# A helical minibinder against a replication initiation protein

A tryptophan side chain stands out among the leucines, isoleucines and tyrosines of this site, on a replication initiation protein from Enterobacteriaceae. All structures and binding effects described here were inferred by computation, not observed.

Target sequence: MSDLIAYKSNALIEASYKLTLQEQRFLLVCISRLKSREDSPSPDEQKTMTITAAEFHDAFPDMGRQHAEARLKEAIDRLWDRSVIIKNEEKREEFRWVQYRAQYFKGEAKVDITFSDAIMPYLT

Starting binder, 88 residues: DEEEEELNAEFLFRLRRQAFLIGQGLSPALVDEVFLDEDEDEEFRGRMARAIETDPEARRLLRKAARSKSKKDARAFKRRVKAVARRQ

A model of the two together, with the target as the first chain:
């Protein structure tokens, strides 16, 4: 079962499904981190990570450093509120992107994130 | 809401293609900028995998794009994958 039910796309719903540019970029950084860890011995460490504003800026240098922190925090806030919906002839599944997050005080420009088990096959 | 579900599926297809390319060594920035084409169907990931397996020029272009991190090289790889797919 490789993945997704294939649907033809000829209509666009404007709203709740669209990820912002920063959410998409954040996901790609997370995927890069997951790919670099494929031989990690700890499964819990594989889906849990800390992403810094510096890492986010390094991956997408066209954003300024001062914007990277705000965009990082915006991305995790938006993903926190999102669900993914997958439907086939048998069932409609709904699951979250993120099951845990931590945001830091005192000017620490980083977030901790744990992805849901259900989304992990789409990130790896 | 069927239309939302279709758009989610297309997004997940794109995400899977992008994750595949990151696993092949392309940087997130290249994947985000060069491989964002939403018109590509779900088969494009399979076409990339087959081209990498069967076409030495596709493999060379992919490695070059990964090393150079250049948009030009990433686009050359993408064009080569499409050319290989059309021959098959």
């Amino acid at each position: 079962m490789s993945d997704l039910i294939a649907y033809k796309s000829n209509a666009l719903i404007e709203a709740s499904y669209k990820l912002t540019l920063q959410e998409q970029r954040f996901l790609l950084v997370c995927i890069s981190r997951l790919k670099s860890r494929e031989d990690s011995p700890s499964p819990d460490e594989q889906k849990t990570m800390t992403i810094t504003a510096a890492e986010f800026h390094d991956a997408f240098p066209d954003m300024g450093r001062q914007h990277a922190e705000a965009r990082l925090k915006e991305a995790i806030d938006r993903l926190w509120d999102r669900s993914v919906i997958i439907k086939n002839e048998e069932k409609r599944e709904e699951f979250r992107w993120v099951q845990y997050r931590a945001q830091y005080f005192k000017g620490e420009a980083k977030v901790d994130i744990t992805f849901s088990d259900a989304i992990m096959p789409y990130l790896t | 809401d069927e239309e939302e579900e279709e758009l989610n599926a297309e997004f997940l297809f794109r995400l899977r293609r992008q994750a595949f390319l990151i696993g092949q060594g392309l940087s997130p920035a290249l994947v985000d900028e060069v491989f964002l084409d939403e018109d590509e169907d779900e088969e494009f990931r399979g076409r990339m995998a087959r081209a990498i397996e069967t076409d030495p020029e596709a493999r060379r272009l992919l490695r070059k794009a990964a090393r150079s991190k250049s948009k030009k090289d990433a686009r050359a790889f993408k064009r080569r994958v499409k050319a290989v797919a059309r021959r098959q």

The starting binder used its first two helices to meet the target. Each candidate was made from the baseline, meaning the best design up to that point, and compared with it. Mutations always refer to binder positions.

## The second helix and the target's R25

The first candidate changed D to E at position 32. The aspartate had formed a salt bridge with the target's R25 and rested against its L28 and F60. The predicted consequence for complex formation was a gain, and this became the baseline. In a shifted pose, the glutamate kept the bridge and F60, left L28 and also packed along R25. Its extra methylene probably let the same charge meet the arginine more comfortably.

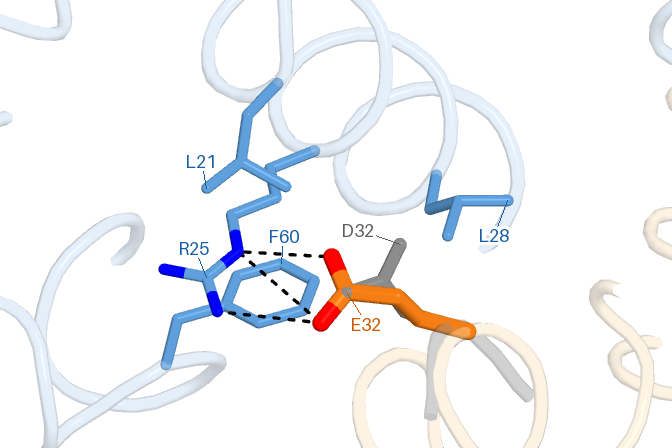
D to E at position 32, with the old side chain gray, the new one orange and target residues L21, R25, L28 and F60 blue. Each close-up shows one of several predicted models, with close polar atoms joined by dashes; some don't hold up in repeat predictions, and the text doesn't count them.

## Along the first helix

The next candidate combined E to S at position 2 with L to M at position 12. The glutamate had grazed the target's K87, while the leucine lay against its V84, I86 and Y122. Predicted binding was indistinguishable from the baseline, which stayed. The pose moved, with the serine brushing target I13 and the methionine meeting W97 and Y122. This hydrophobic patch seemed to accept another nonpolar side chain of similar size.

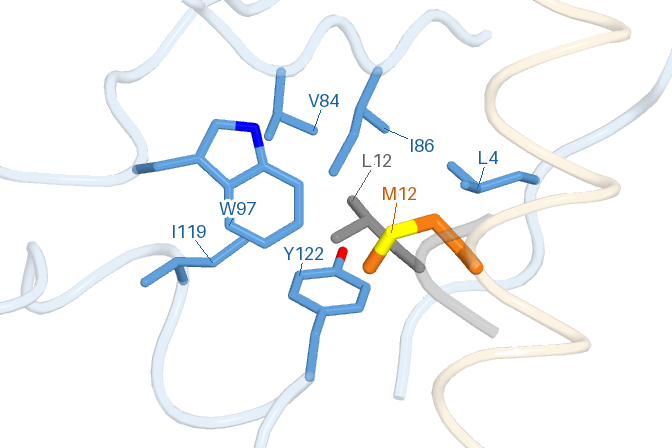
L to M at position 12, among target V84, I86, W97 and Y122.

E to Q at position 2 was then paired with E to I at position 4. The former glutamate had only brushed target K87, and the latter had no stable partner. The candidate was computed to be about equivalent to the baseline and was not kept. Although the pose shifted, neither new residue held a contact, which suggested that this tip contributed little at that stage.

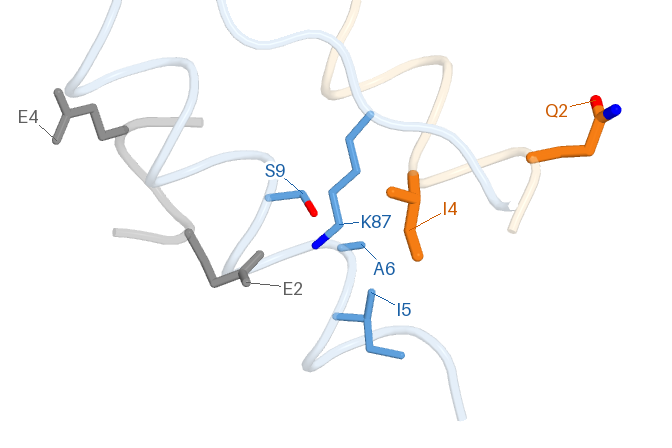
Overlay of E to Q at position 2 and E to I at position 4, near target I5, A6, S9 and K87.

Another candidate carried E to V at position 4 and I to H at position 22. The glutamate had been free of lasting contacts, but the isoleucine sat among target L28, I31, S32 and K35. The model predicted severely impaired binding and could not place the binder reliably. A polar ring in the isoleucine's largely nonpolar seat was the likelier cause, though the pair was not separated.

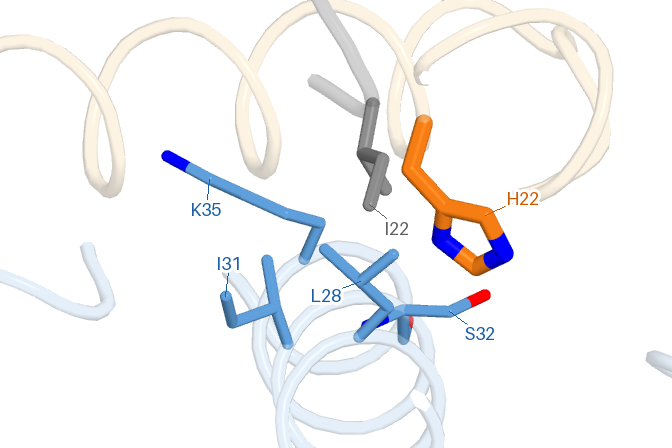
Overlay of I to H at position 22, with target L28, I31, S32 and K35.

Next came E to Q at position 5, R to F at position 16 and E to R at position 38. Binder E5 had packed against target I85 and formed a salt bridge with R92, R16 had leaned on target Y122, and E38 had no regular partner. The predicted advantage went to the baseline. The binder moved, Q5 and R38 held no contacts, and F16 only skimmed target P121 and Y122. Losing the salt bridge plausibly contributed.

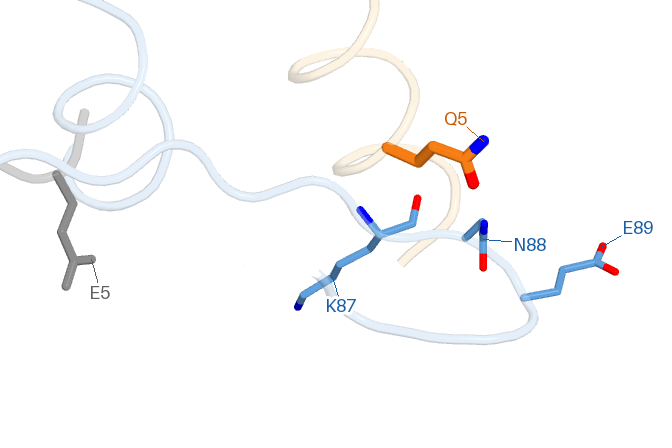
Overlay of E to Q at position 5, near target K87, N88 and E89.

F to V at position 11 was tried with E to I at position 40. The phenylalanine had touched target L19, Q24, L27 and W97, while the glutamate, in a loop, engaged nothing consistently. The predicted effect on binding was a large improvement, and both mutations were carried forward. V11 retained L19 and W97, and I40 remained unengaged. In the new pose, binder P28 reached target S32 and binder V31 reached target L28. The smaller side chain may have let the helices settle better, although position 40 could also have mattered.

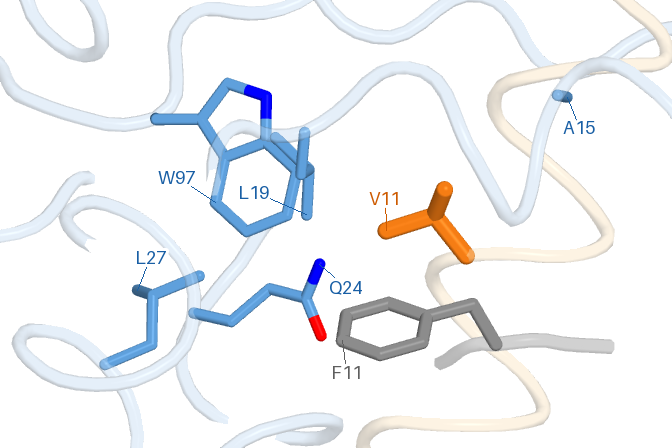
F to V at position 11, with target A15, L19, Q24, L27 and W97.

A single mutation followed, E to R at position 6, where the glutamate had lain against target K8. The predicted consequence was a loss of binding. The arginine found no steady partner, and the pose shifted. Putting a positive charge beside a lysine probably turned an attraction into a repulsion.

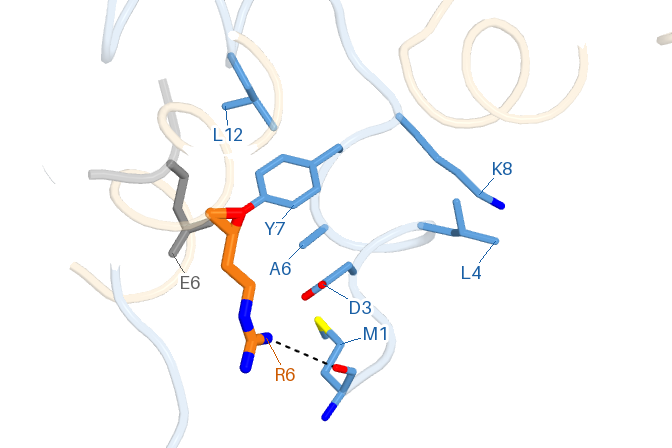
E to R at position 6, near target Y7, K8 and L12.

The following candidate made L to M at position 7, R to K at position 17 and E to D at position 53. Only the leucine had stable contacts, with target E14 and A15. This combination was predicted to bind more tightly and became the baseline. M7 lay against target Y17, while K17 and D53 stayed unengaged. As the pose changed, binder E4 and N8 gained hydrogen bonds to target S16. The flexible methionine may have permitted that arrangement, but it was never tested alone.

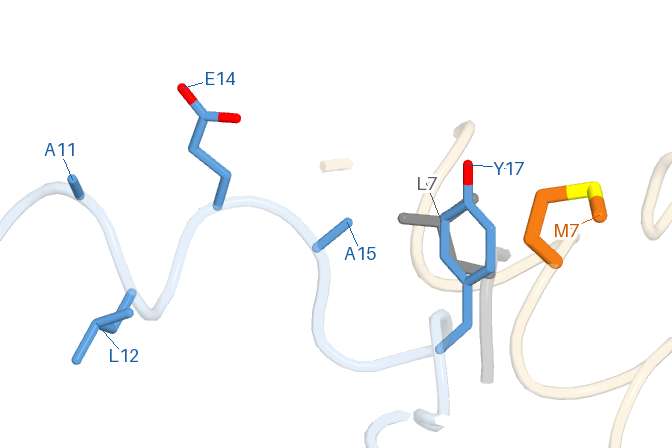
L to M at position 7, with target E14, A15 and Y17.

## The face around the target's L28

I to K at position 22 was tested by itself, replacing the isoleucine nestled among target L28, I31, S32 and K35. Computed binding was far worse than the baseline's, and no dependable pose emerged. The lysine would have brought a charge into a mostly nonpolar contact, close to the target's own positive K35, and both features were likely costly.

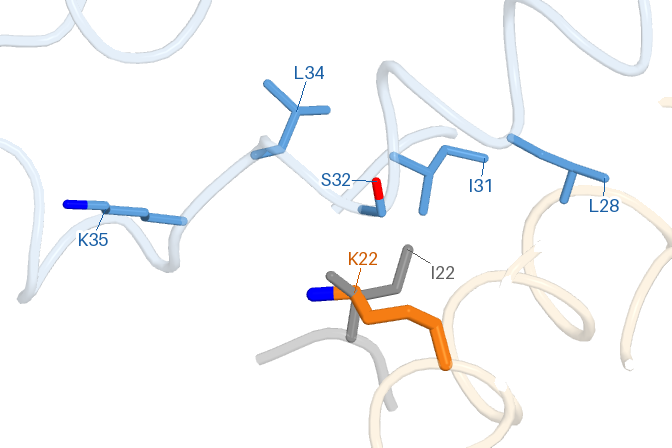
I to K at position 22, with target L28, I31, S32 and K35.

Another candidate combined L to A at position 12, I to Y at position 22 and R to Q at position 45. The leucine had packed against target V84, W97 and Y122, the isoleucine occupied its usual seat, and the arginine grazed target Q24. The model indicated greatly weakened binding, with no trustworthy placement. Alanine could have left a cavity and tyrosine could have crowded its neighbours, and either might have been enough.

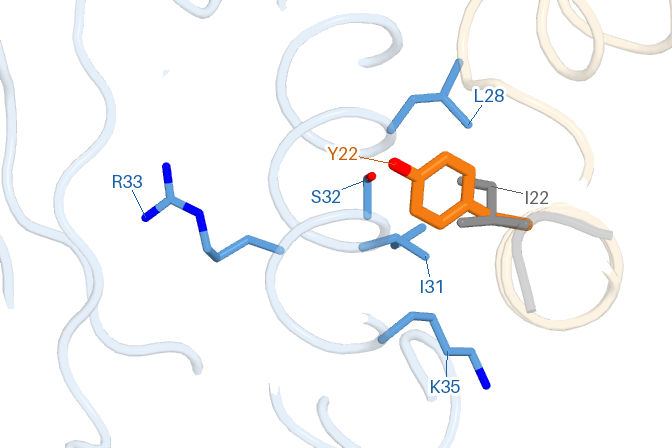
Overlay of I to Y at position 22, with target L28, I31, S32 and K35.

The second helix then received P to A at position 28, V to T at position 31 and L to P at position 36. The proline had touched target L28, S32 and F60, the valine target L28, and the leucine target Q24. The prediction strongly favored the baseline, and the candidate's pose was unresolved. Threonine added polarity to a nonpolar contact, and a new proline may have distorted the helix, but the blame could not be assigned.

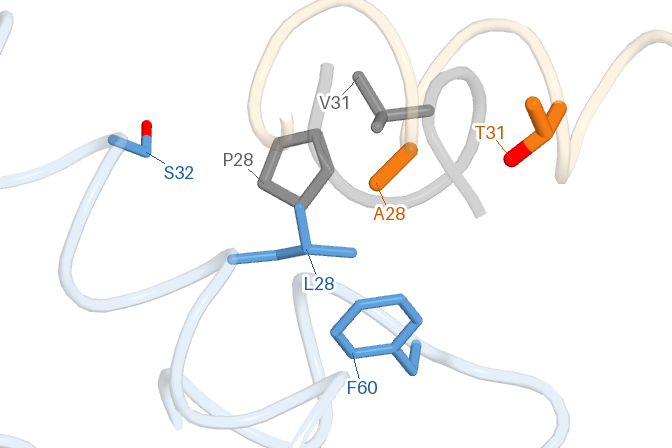
Overlay of P to A at position 28 and V to T at position 31, with target L28, S32 and F60.

Next were E to M at position 5, A to K at position 29 and E to L at position 32. The glutamates had formed salt bridges with target R92 and R25 respectively, and the alanine had skimmed target A59 and F60. The expected effect was a large reduction in binding. M5 touched target K87, K29 touched F60, and the new leucine met L21, L28 and F60. Both salt bridges vanished, as did the hydrogen bonds to target S16. Nonpolar packing apparently could not make up for these polar interactions.

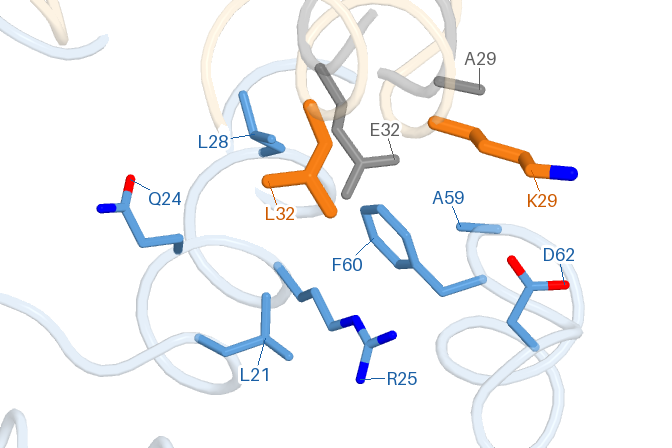
E to L at position 32 and A to K at position 29, with target L21, R25, L28 and F60.

I to L at position 22 came with E to R at position 42. The isoleucine had contacted target L28, I31, S32 and K35, and the glutamate had rested on target Y17. Complex formation was predicted to suffer heavily. The leucine kept only L28 and I31, the arginine held nothing, and binder E4 lost its bonds to target S16. Isoleucine's branching near the backbone may have mattered, though the charge reversal could equally have explained the result.

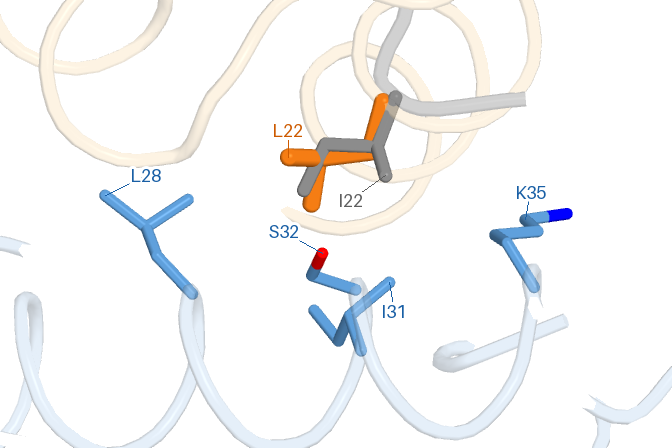
I to L at position 22, with target L28, I31, S32 and K35.

A further candidate made A to E at position 19, A to L at position 29 and L to T at position 36. Binder A19 had fitted against target I31, L123 and T124, A29 had brushed target A59 and F60, and L36 had met target Q24. Binding was predicted to be much looser, and the complex could not be modelled with confidence. A charged side chain in alanine's snug, largely nonpolar space was one plausible cause.

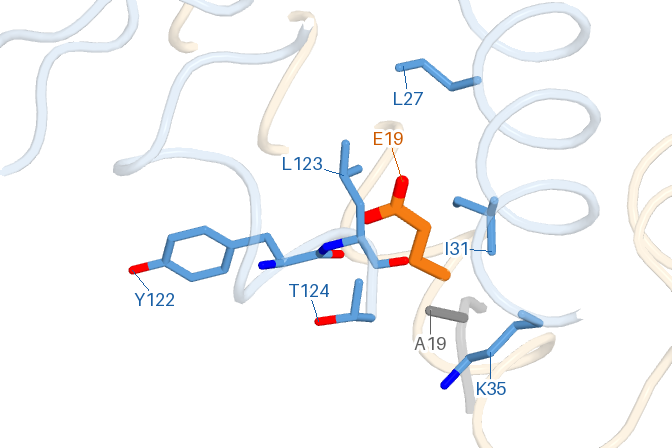
Overlay of A to E at position 19, with target I31, L123 and T124.

## The target's W97 and the surrounding contacts

L to F at position 15 was combined with V to I at position 31. The leucine had touched target L27 and W97, and the valine target L28. Computed binding was better, and the candidate became the baseline. F15 kept both partners and added target L19 and I31, while the new isoleucine stayed on L28. The ring probably filled the hydrophobic pocket more completely, though the two mutations shared the result.

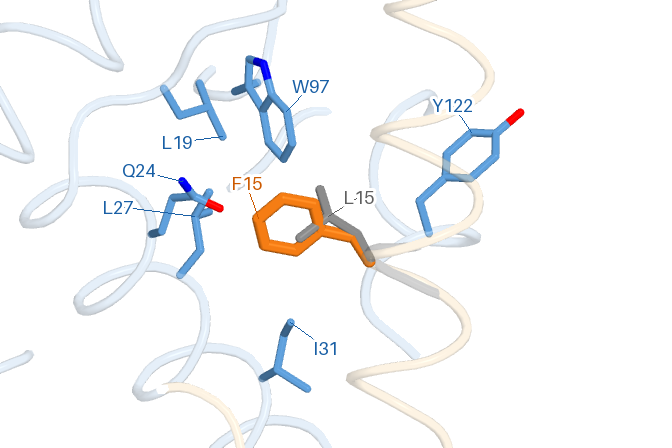
L to F at position 15, with target L19, L27, I31 and W97.

L to E at position 12 then replaced the leucine lying against target V84, W97 and Y122. The model predicted sharply impaired binding. The glutamate retained only Y122, the pose moved, and binder E4 let go of target S16. Since methionine had been tolerated here, the likely problem was the cost of burying a charge.

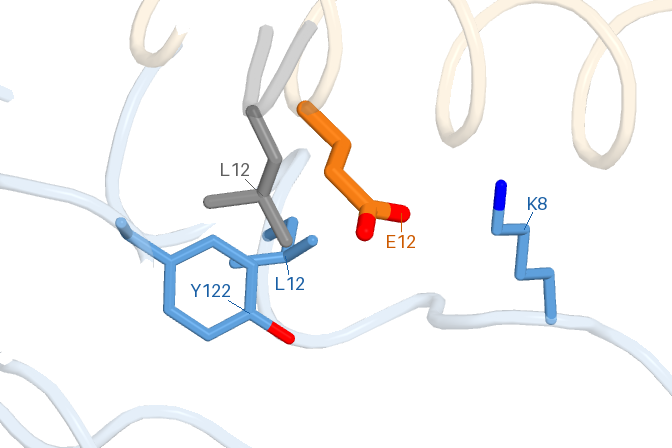
Overlay of L to E at position 12, with target K8, L12 and Y122.

## The flanks of the interface

P to A at position 28 was tried alone, removing the ring that had touched target L28, S32 and F60. The baseline held the predicted advantage. Alanine kept L28 and F60 but lost S32, suggesting that proline filled this spot better. The distant hydrogen bonds to target S16 also disappeared, which the local contacts did not explain.

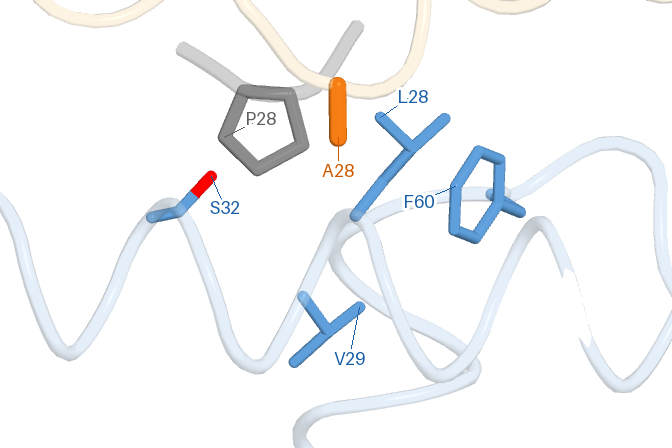
P to A at position 28, with target L28, V29, S32 and F60.

E to Q at position 5 was also combined with I to P at position 31 and E to N at position 32. The glutamates had paired with target R92 and R25, and the isoleucine had packed against target L28. The predicted effect was a steep reduction in binding, with no reliable pose. Neutral amides could not form the salt bridges, and proline may have disrupted the helix, but their effects were inseparable.

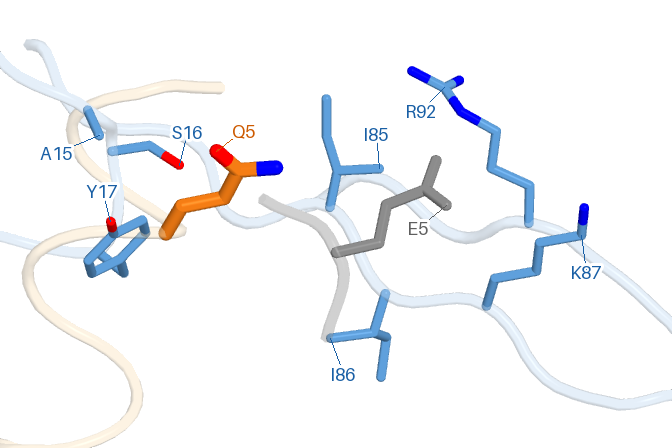
Overlay of E to Q at position 5, with target I85, K87 and R92.

## The interface as a whole

The best design was the candidate that introduced F15 and I31, and it also carried M7, V11, K17, E32, I40 and D53. It was predicted to bind far better than the starting binder, with a confidently modelled interface.

Final binder: DEEEEEMNAEVLFRFRKQAFLIGQGLSPALIEEVFLDEDIDEEFRGRMARAIDTDPEARRLLRKAARSKSKKDARAFKRRVKAVARRQ

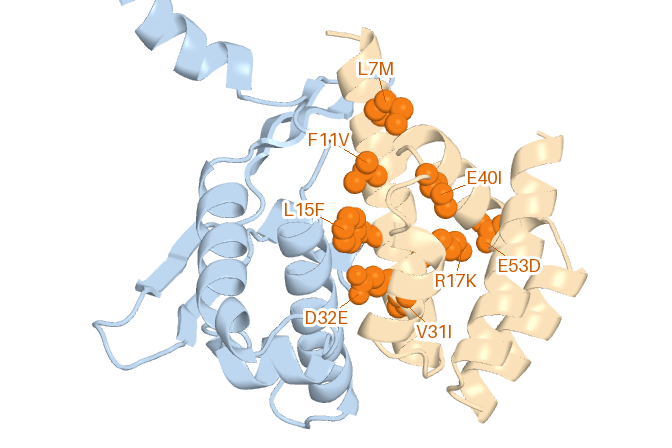
The final complex, with the target pale blue, the binder pale orange and side chains that differ from the start as orange spheres.

The predictions favored a nonpolar centre with closely matched side chains. That meant leucine or methionine at binder position 12, phenylalanine at 15 beside target W97, and alanine at 19. Isoleucine at 22, proline at 28 and isoleucine at 31 covered the neighbouring target helix, while valine at 11 and methionine at 7 lay against target Y17. Several of these preferences rested on combined mutations.

Around that centre, the predictions favored glutamates at binder positions 5 and 32, facing target R92 and R25, and hydrogen bonds from binder E4 and N8 to target S16. They argued against glutamate at 12, lysine at 22, arginine at 6 and trimming proline 28 to alanine. Less directly, they argued against removing the salt bridges, putting proline within the second helix, or replacing isoleucine 22 even with leucine.